Engineer: The target is a bacterial DUF4878 domain-containing protein: MKNTKYLSVLLAALFLFAACGKSGDSSLSDPKGSIAYQFELLKAGDVDKLKACFTERLRERITKDLVDKAKEKAGQYTIDDLFASSESGEYEGKKTTKVKMKNGRTLTTLVETDGKWLADTIWFN

The starting nanobody, numbered sequentially along its chain, is: QVQLVESGGGLVQSGDSLRLSCTASGRTSSIASTGWYRQAPGKRRELVADIYNTGFTAYADSVKGRFTISRDNTKDTVYLQMNSLKPEDTAVYYCNALGKPGPGDYWGKGTQVTVSS

The two are predicted to dock like this:
């Protein structure tokens, strides 16, 4: 049916706009965007891109073995399970954001570096 | 401040076992993970094994099935049990403690492991 094809094209265009607005390295400019991007990279098993979401001191510890093991459990969660609220702060002159889960536990602390919010705790272990 | 002291290195024959210890002192509650790195002459330092405060562990492919990392929280000590040692395992082994946000990493002075054929 020709009308069905037009509806599919319109829905695909809408999904492309939404996806383009929320994915990639630009998601690191916002704390929730940073966590969402890390979560998607973990589910994809993309070790190299995942390292770039973390502060430099952590990158050597984000190994293929760690990511492969953690990926197996990632499908149990949604972004809302990981990011319920946040708490702003500062450490050594850098802005920080403590990411809080629904139960009040801190998932990770994000540190702002050059406009990017990088995780300074490995949260998927 | 956290201080790390390695022990247990030495000279052994191929096929032998050896157990390294890394004892932490100071603000040990600030440690998120403790790892063993090694550096052979002319090579880059590499992560061999890592253990997190959650008990989660990770290993380099070259040591899986031969090395086991473990922790005794009552002694603030992390162990590396190294079985079926090969000459390729010859290196200086360093303990590294990764701090929670803030203080960065802490390193031991290293312990030499030499595996002769």
């Amino acid at each position: 049916m020709k009308n069905t094809k037009y509806l599919s094209v319109l829905l695909a265009a809408l999904f492309l706009f939404a996806a383009c607005g929320k994915s990639g390295d630009s998601s690191l400019s916002d704390p929730k965007g940073s966590i969402a991007y890390q979560f998607e990279l973990l589910k994809a098993g993309d070790v190299d891109k995942l390292k770039a979401c973390f502060t430099e001191r952590l990158r050597e510890r984000i190994t293929k073995d760690l990511v492969d093991k953690a990926k197996e459990k990632a499908g149990q969660y949604t972004i809302d399970d990981l990011f319920a609220s946040s708490e702003s702060g500062e450490y050594e002159g850098k802005k920080t954001t403590k990411v809080k889960m629904k139960n009040g536990r801190t998932l990770t602390t994000l540190v702002e570096t050059d406009g990017k919010w990088l995780a300074d705790t490995i949260w998927f272990n | 401040q956290v201080q790390l002291v390695e022990s247990g290195g030495g000279l052994v024959q191929s096929g032998d076992s050896l157990r390294l210890s890394c004892t932490a002192s100071g603000r040990t509650s600030s440690i998120a993970s403790t790892g063993w790195y090694r550096q052979a002459p002319g090579k880059r330092r590499e992560l061999v094994a890592d253990i997190y405060n959650t008990g989660f562990t990770a290993y380099a492919d070259s040591v899986k099935g031969r090395f086991t990392i473990s922790r005794d929280n009552t002694k603030d000590t992390v162990y590396l049990q190294m079985n079926s040692l090969k000459p390729e395992d010859t290196a200086v082994y360093y303990c590294n403690a990764l701090g929670k946000p803030g203080p960065g990493d802490y390193w031991g002075k290293g312990t030499q492991v030499t595996v002769s054929s």

Analyst: All structures and binding outcomes here are predicted rather than measured.

Engineer: Binder Tyr52 rests against target Leu66, Ile122 and Asn125, and binder Tyr59 makes a backbone hydrogen bond to target Asp65. Does binding rise after Tyr52Asp/Tyr59His?

Analyst: No, predicted binding falls sharply. No reliable pose emerges. Aspartate probably suits that nonpolar patch poorly, though either substitution could be responsible.

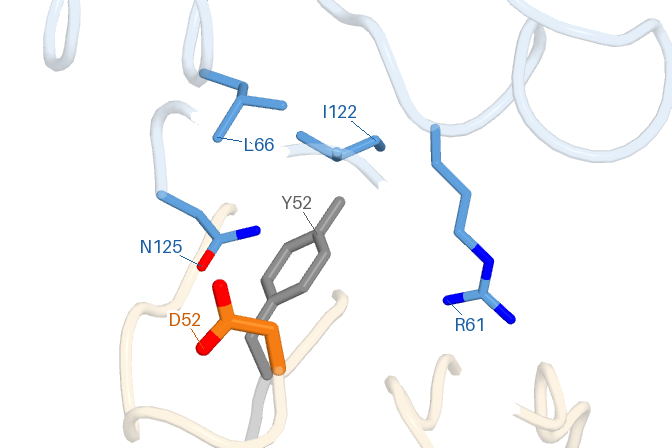
Tyr52Asp overlaid on the earlier pose, with the old side chain gray, the new one orange, and target residues, including Leu66 and Ile122, blue. Throughout, dashed lines are the polar contacts of just the one model drawn; the text counts only contacts that most of the models share.

Engineer: Binder Ser33 hydrogen-bonds to target Arg61, and binder Phe56 contacts target Leu66, Lys69 and Asn125. Does the Ser33Trp/Phe56Tyr mutant hold on as well?

Analyst: No, it is predicted to hold far less well. Its placement is uncertain. Tryptophan may crowd the arginine, but its effect isn't isolated.

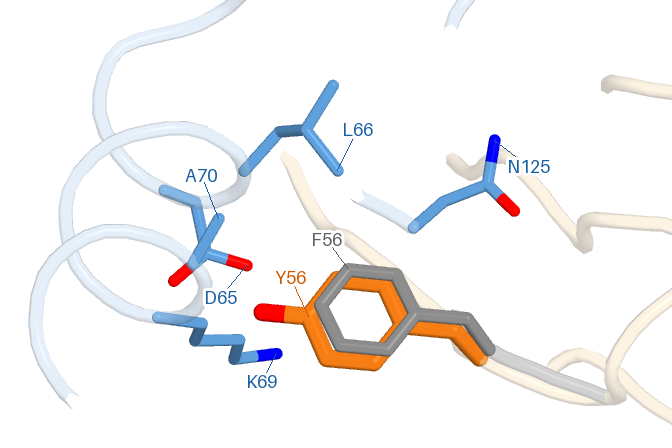
Phe56Tyr overlaid on the earlier pose, with target Leu66, Lys69 and Asn125.

Engineer: Binder Ala58 sits against target Leu66, and binder Gly104 grazes target Arg57. Would Ala58Tyr/Gly104Tyr hurt?

Analyst: Yes, it's predicted to hurt badly. There is no dependable pose, perhaps because one of these positions lacks room for a ring.

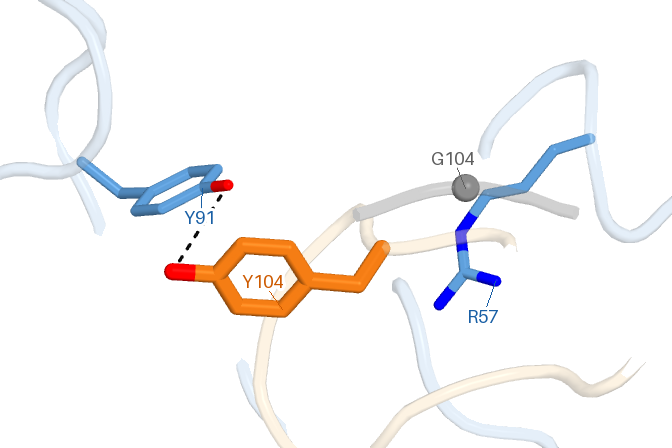
Gly104Tyr with target Arg57 and Tyr91.

Engineer: Back to CDR2's Tyr52, against target Leu66, Ile122 and Asn125. Do we lose affinity with Tyr52Leu?

Analyst: No, predicted affinity is about the same, so the starting design stays. Leucine keeps target Ile122 and Asn125, suggesting the ring is dispensable. Binder Leu47 gains contact with target Arg61, while a salt bridge and a hydrogen bond disappear elsewhere.

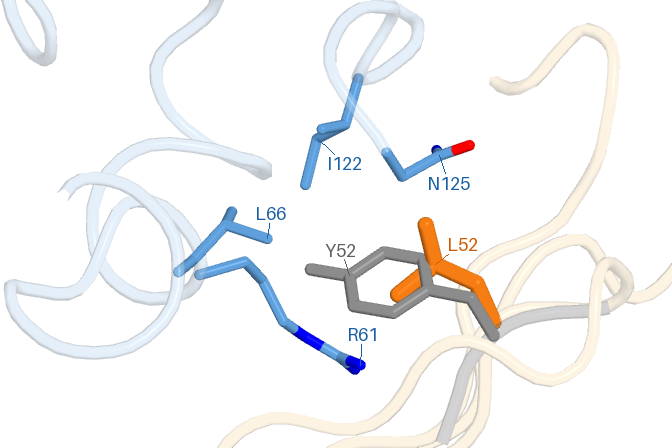
Tyr52Leu with target Leu66, Ile122 and Asn125.

Engineer: In CDR3, Leu98 contacts target Arg57, Leu58 and Arg61, and Pro101 meets target Asp120. How does Leu98Ile/Pro101Tyr compare with the running best?

Analyst: It is predicted to bind more tightly and becomes the running best. Ile98 keeps only target Arg61, which binder Leu47 also reaches, and Tyr101 brushes target Arg57 and Thr109. These contacts don't readily explain the gain.

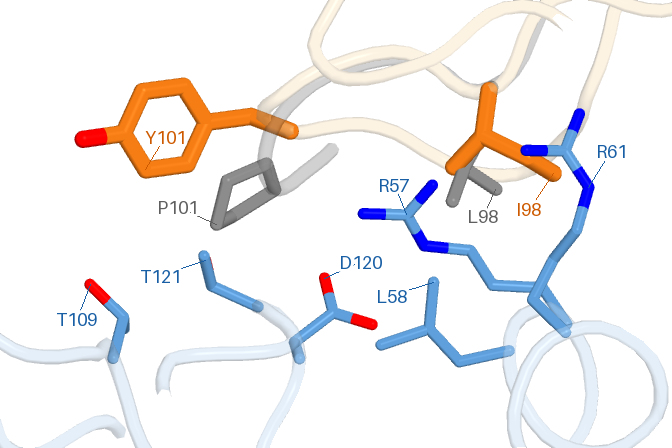
Leu98Ile/Pro101Tyr with target Arg57, Arg61, Thr109 and Asp120.

Engineer: With that tyrosine only brushing target Arg57 and Thr109, does binding rise after Tyr101Glu?

Analyst: Yes, predicted binding rises, and the substitution is kept. The pose shifts, with Glu101 touching target Thr106 and pairing backbones with target Thr109. That pairing may matter more than the charge, since Glu101 forms no salt bridge.

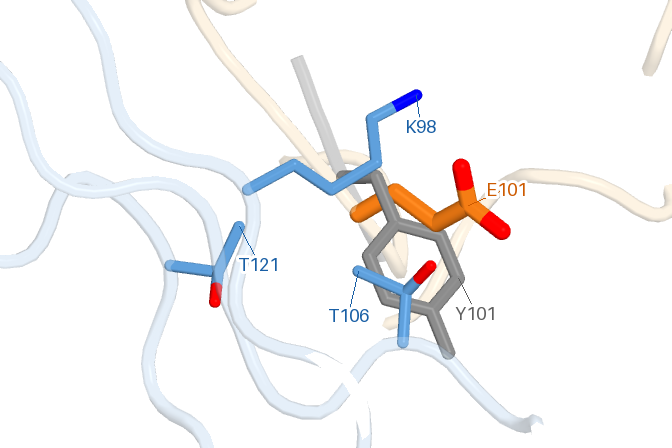
Tyr101Glu with target Lys98 and Thr106, the old binder overlaid on the new pose.

Engineer: Binder Asp50 now grazes target Arg61, binder Ile98 contacts target Leu58 and Arg61, and binder Asp105 salt-bridges target Arg57. Does Asp50Asn/Ile98Leu/Asp105Glu hold on as well?

Analyst: No, its predicted hold is far weaker, with no trustworthy pose. Neutralizing one acid and lengthening another may disturb their pairing with the arginines, though the three effects can't be separated.

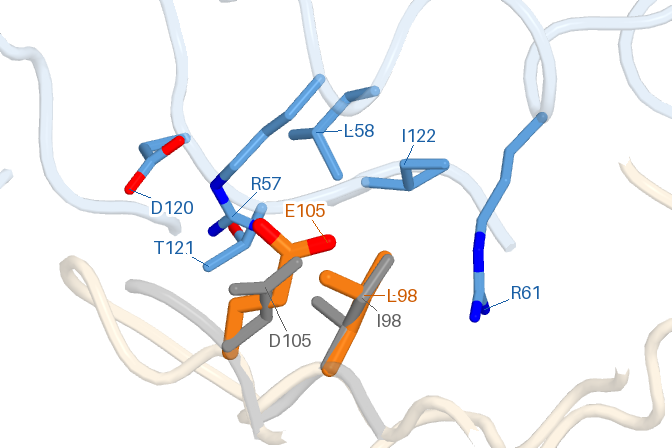
Ile98Leu/Asp105Glu overlaid on the earlier pose, with target Arg57, Leu58 and Arg61.

Engineer: Binder Phe56 contacts target Asp65, Leu66 and Lys69. In CDR3, Glu101 meets target Thr106 and Thr109, and Pro103 meets target Tyr91 and Thr109. Would Phe56Leu/Glu101Tyr/Pro103Gln hurt?

Analyst: No, it's predicted to help, and all three carry forward. The pose shifts again: Leu56 touches target Asn125, Gln103 has no lasting contact, and Tyr101 lies against target Tyr91, Thr109, Val111 and Asp120. Losing proline may let the loop seat the ring, but no substitution earns sole credit.

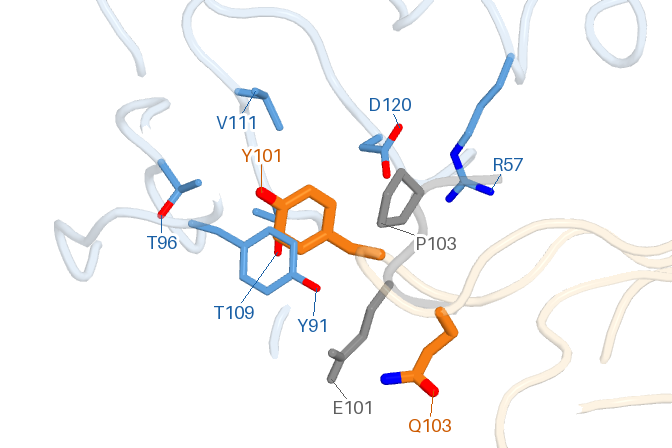
Glu101Tyr/Pro103Gln with target Tyr91, Thr109 and Val111, the old binder overlaid on the new pose.

Engineer: Binder Leu56 touches target Asn125, and binder Tyr59 has its backbone bond to target Asp65. Do we lose affinity with Leu56Tyr/Tyr59Arg?

Analyst: Yes, predicted affinity falls steeply. Without a credible pose, the contacts can't say why.

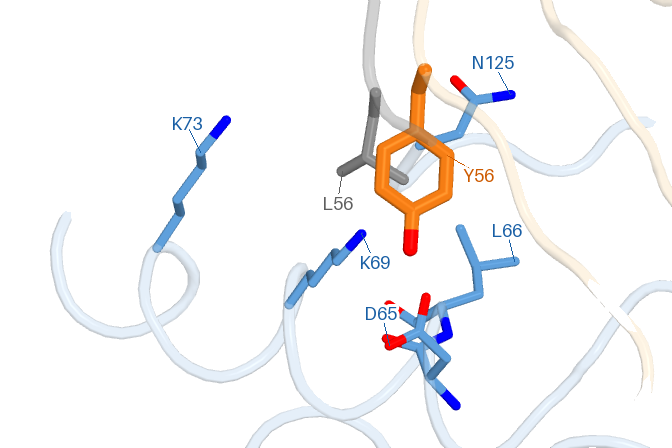
Leu56Tyr with target Leu66, Lys69 and Asn125.

Engineer: CDR2's Asp50 now lies against target Arg61 and forms a salt bridge with it. How does Asp50Pro compare with the running best?

Analyst: Modelled binding is much weaker. Proline still touches the arginine but cannot pair with its charge, which is the likely cost. It may also strain the backbone.

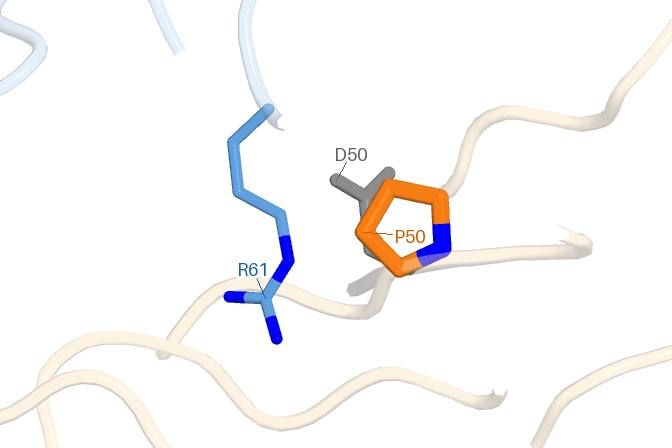
Asp50Pro with target Arg61.

Engineer: Binder Ser33 hydrogen-bonds to target Arg61, and binder Asp105 salt-bridges target Arg57. Does binding rise after Ser33Arg/Asp105Ile?

Analyst: No, predicted binding drops greatly, and the pose is unresolved. Adding a positive charge and removing a negative one both seem unsuitable beside arginines.

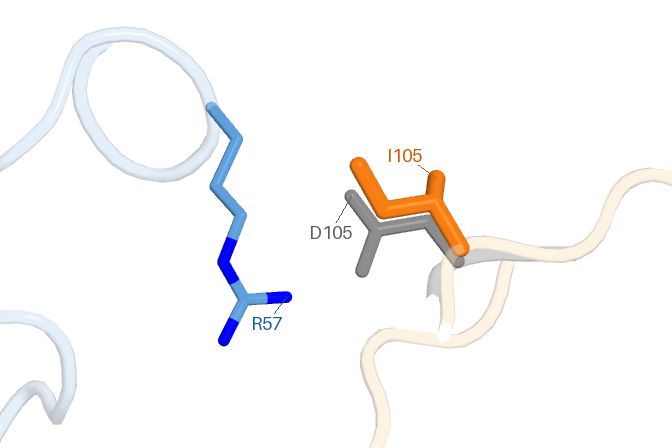
Asp105Ile overlaid on the earlier pose, with target Arg57.

Engineer: Binder Tyr101 covers target Tyr91, Thr109, Val111 and Asp120. Does the Tyr101Arg mutant hold on as well?

Analyst: No, it's expected to hold less well. Of those four, arginine keeps only Thr109, and it comes close to target Lys98. Lost packing and charge repulsion probably both contribute.

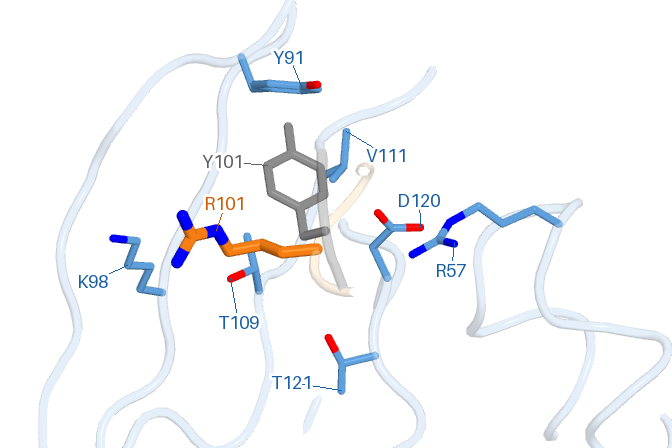
Tyr101Arg with target Tyr91, Lys98 and Thr109.

Engineer: Binder Thr34 grazes target Arg61, binder Ala58 contacts target Asp65 and Leu66, and binder Tyr59 makes a backbone bond to that aspartate. Would Thr34Ile/Ala58Gln/Tyr59His hurt?

Analyst: Yes, the predicted loss is large, and no clear pose remains. Glutamine may be too big for alanine's place, though the other substitutions could also be responsible.

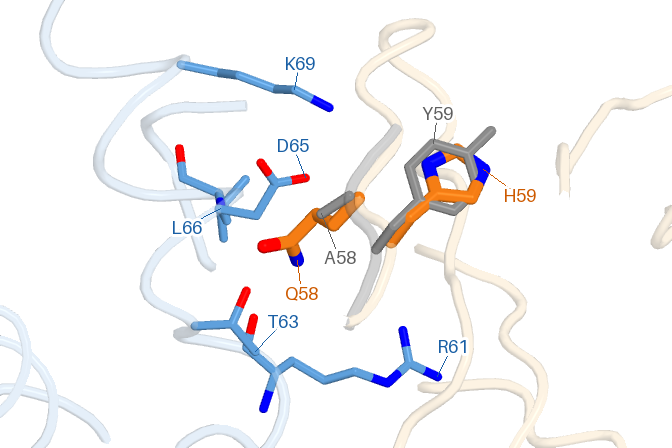
Ala58Gln/Tyr59His overlaid on the earlier pose, with target Asp65 and Leu66.

Engineer: CDR3's Gly102 makes a backbone hydrogen bond to target Tyr91. Do we lose affinity with Gly102Phe?

Analyst: Yes, computed affinity falls a long way. The binder adopts a different pose, with Phe102 against target residues including Leu42, Tyr77, Trp123 and Phe124. Those contacts don't compensate, and the previous loop shape may need glycine's small size or flexibility.

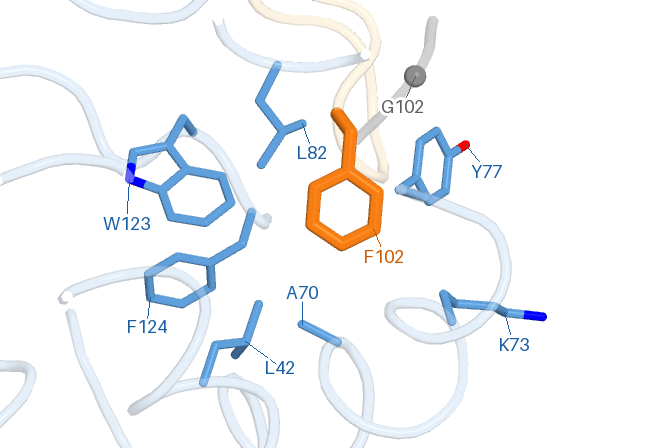
Gly102Phe with target Leu42, Tyr77 and Trp123, the old binder overlaid on the new pose.

Engineer: CDR1's Ala32 has no consistent contact, and binder Tyr52 still meets target Leu66, Ile122 and Asn125. How does Ala32Ser/Tyr52Leu compare with the running best?

Analyst: It is predicted to bind more tightly, and both substitutions are kept. Ser32 skims target Thr121, while Leu52 nestles against target Leu66, Ile122 and Phe124. Binder Thr54 hydrogen-bonds to that phenylalanine's backbone, and binder Leu56 reaches target Ala70. The smaller side chain may let CDR2 settle closer. Tyr52Leu alone was about neutral earlier, so the gain may depend on Ser32 or the intervening substitutions.

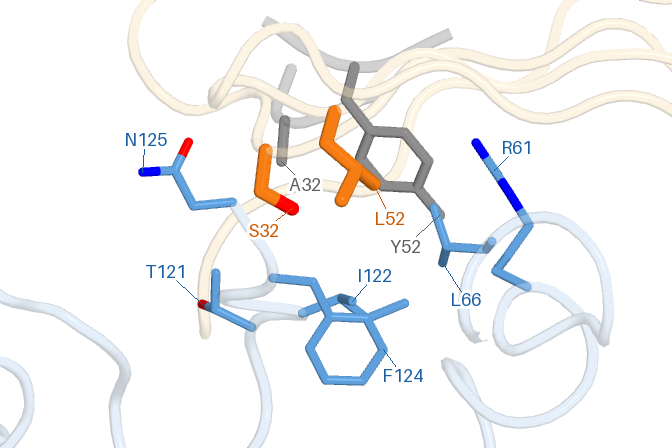
Ala32Ser/Tyr52Leu with target Leu66, Thr121, Ile122 and Phe124.

Engineer: Which design is best overall?

Analyst: That last mutant, which is predicted to bind far better than the start. It carries Ala32Ser/Tyr52Leu/Phe56Leu/Leu98Ile/Pro101Tyr/Pro103Gln: QVQLVESGGGLVQSGDSLRLSCTASGRTSSISSTGWYRQAPGKRRELVADILNTGLTAYADSVKGRFTISRDNTKDTVYLQMNSLKPEDTAVYYCNAIGKYGQGDYWGKGTQVTVSS

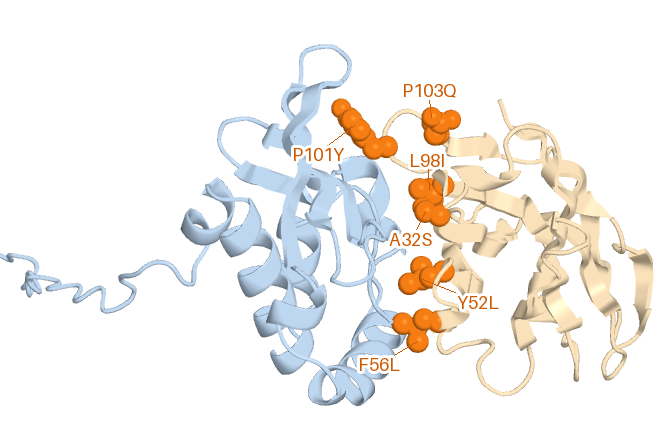
The final complex, with the target pale blue, the binder pale orange and side chains that differ from the start as orange spheres.

Engineer: What does this target want from a binder?

Analyst: The predictions favor acids facing its arginines: binder Asp50 for target Arg61 and, less certainly, binder Asp105 for target Arg57. Target Arg61 also takes hydrogen bonds from binder Ser33 and Asn96, and packing from binder Ile98.

They favor leucines at binder positions 52 and 56, over the nonpolar patch around target Leu66 and Phe124. Binder Tyr101 suits the surface at target Tyr91, Thr109 and Val111 in the final loop, although glutamate does better in an earlier context.

They disfavor proline at binder position 50, arginine at 101 and phenylalanine in place of Gly102. Enlarging binder Ser33 or Ala58, putting tyrosine at 56 or replacing Tyr59 also looks risky, though that evidence comes only from combined substitutions.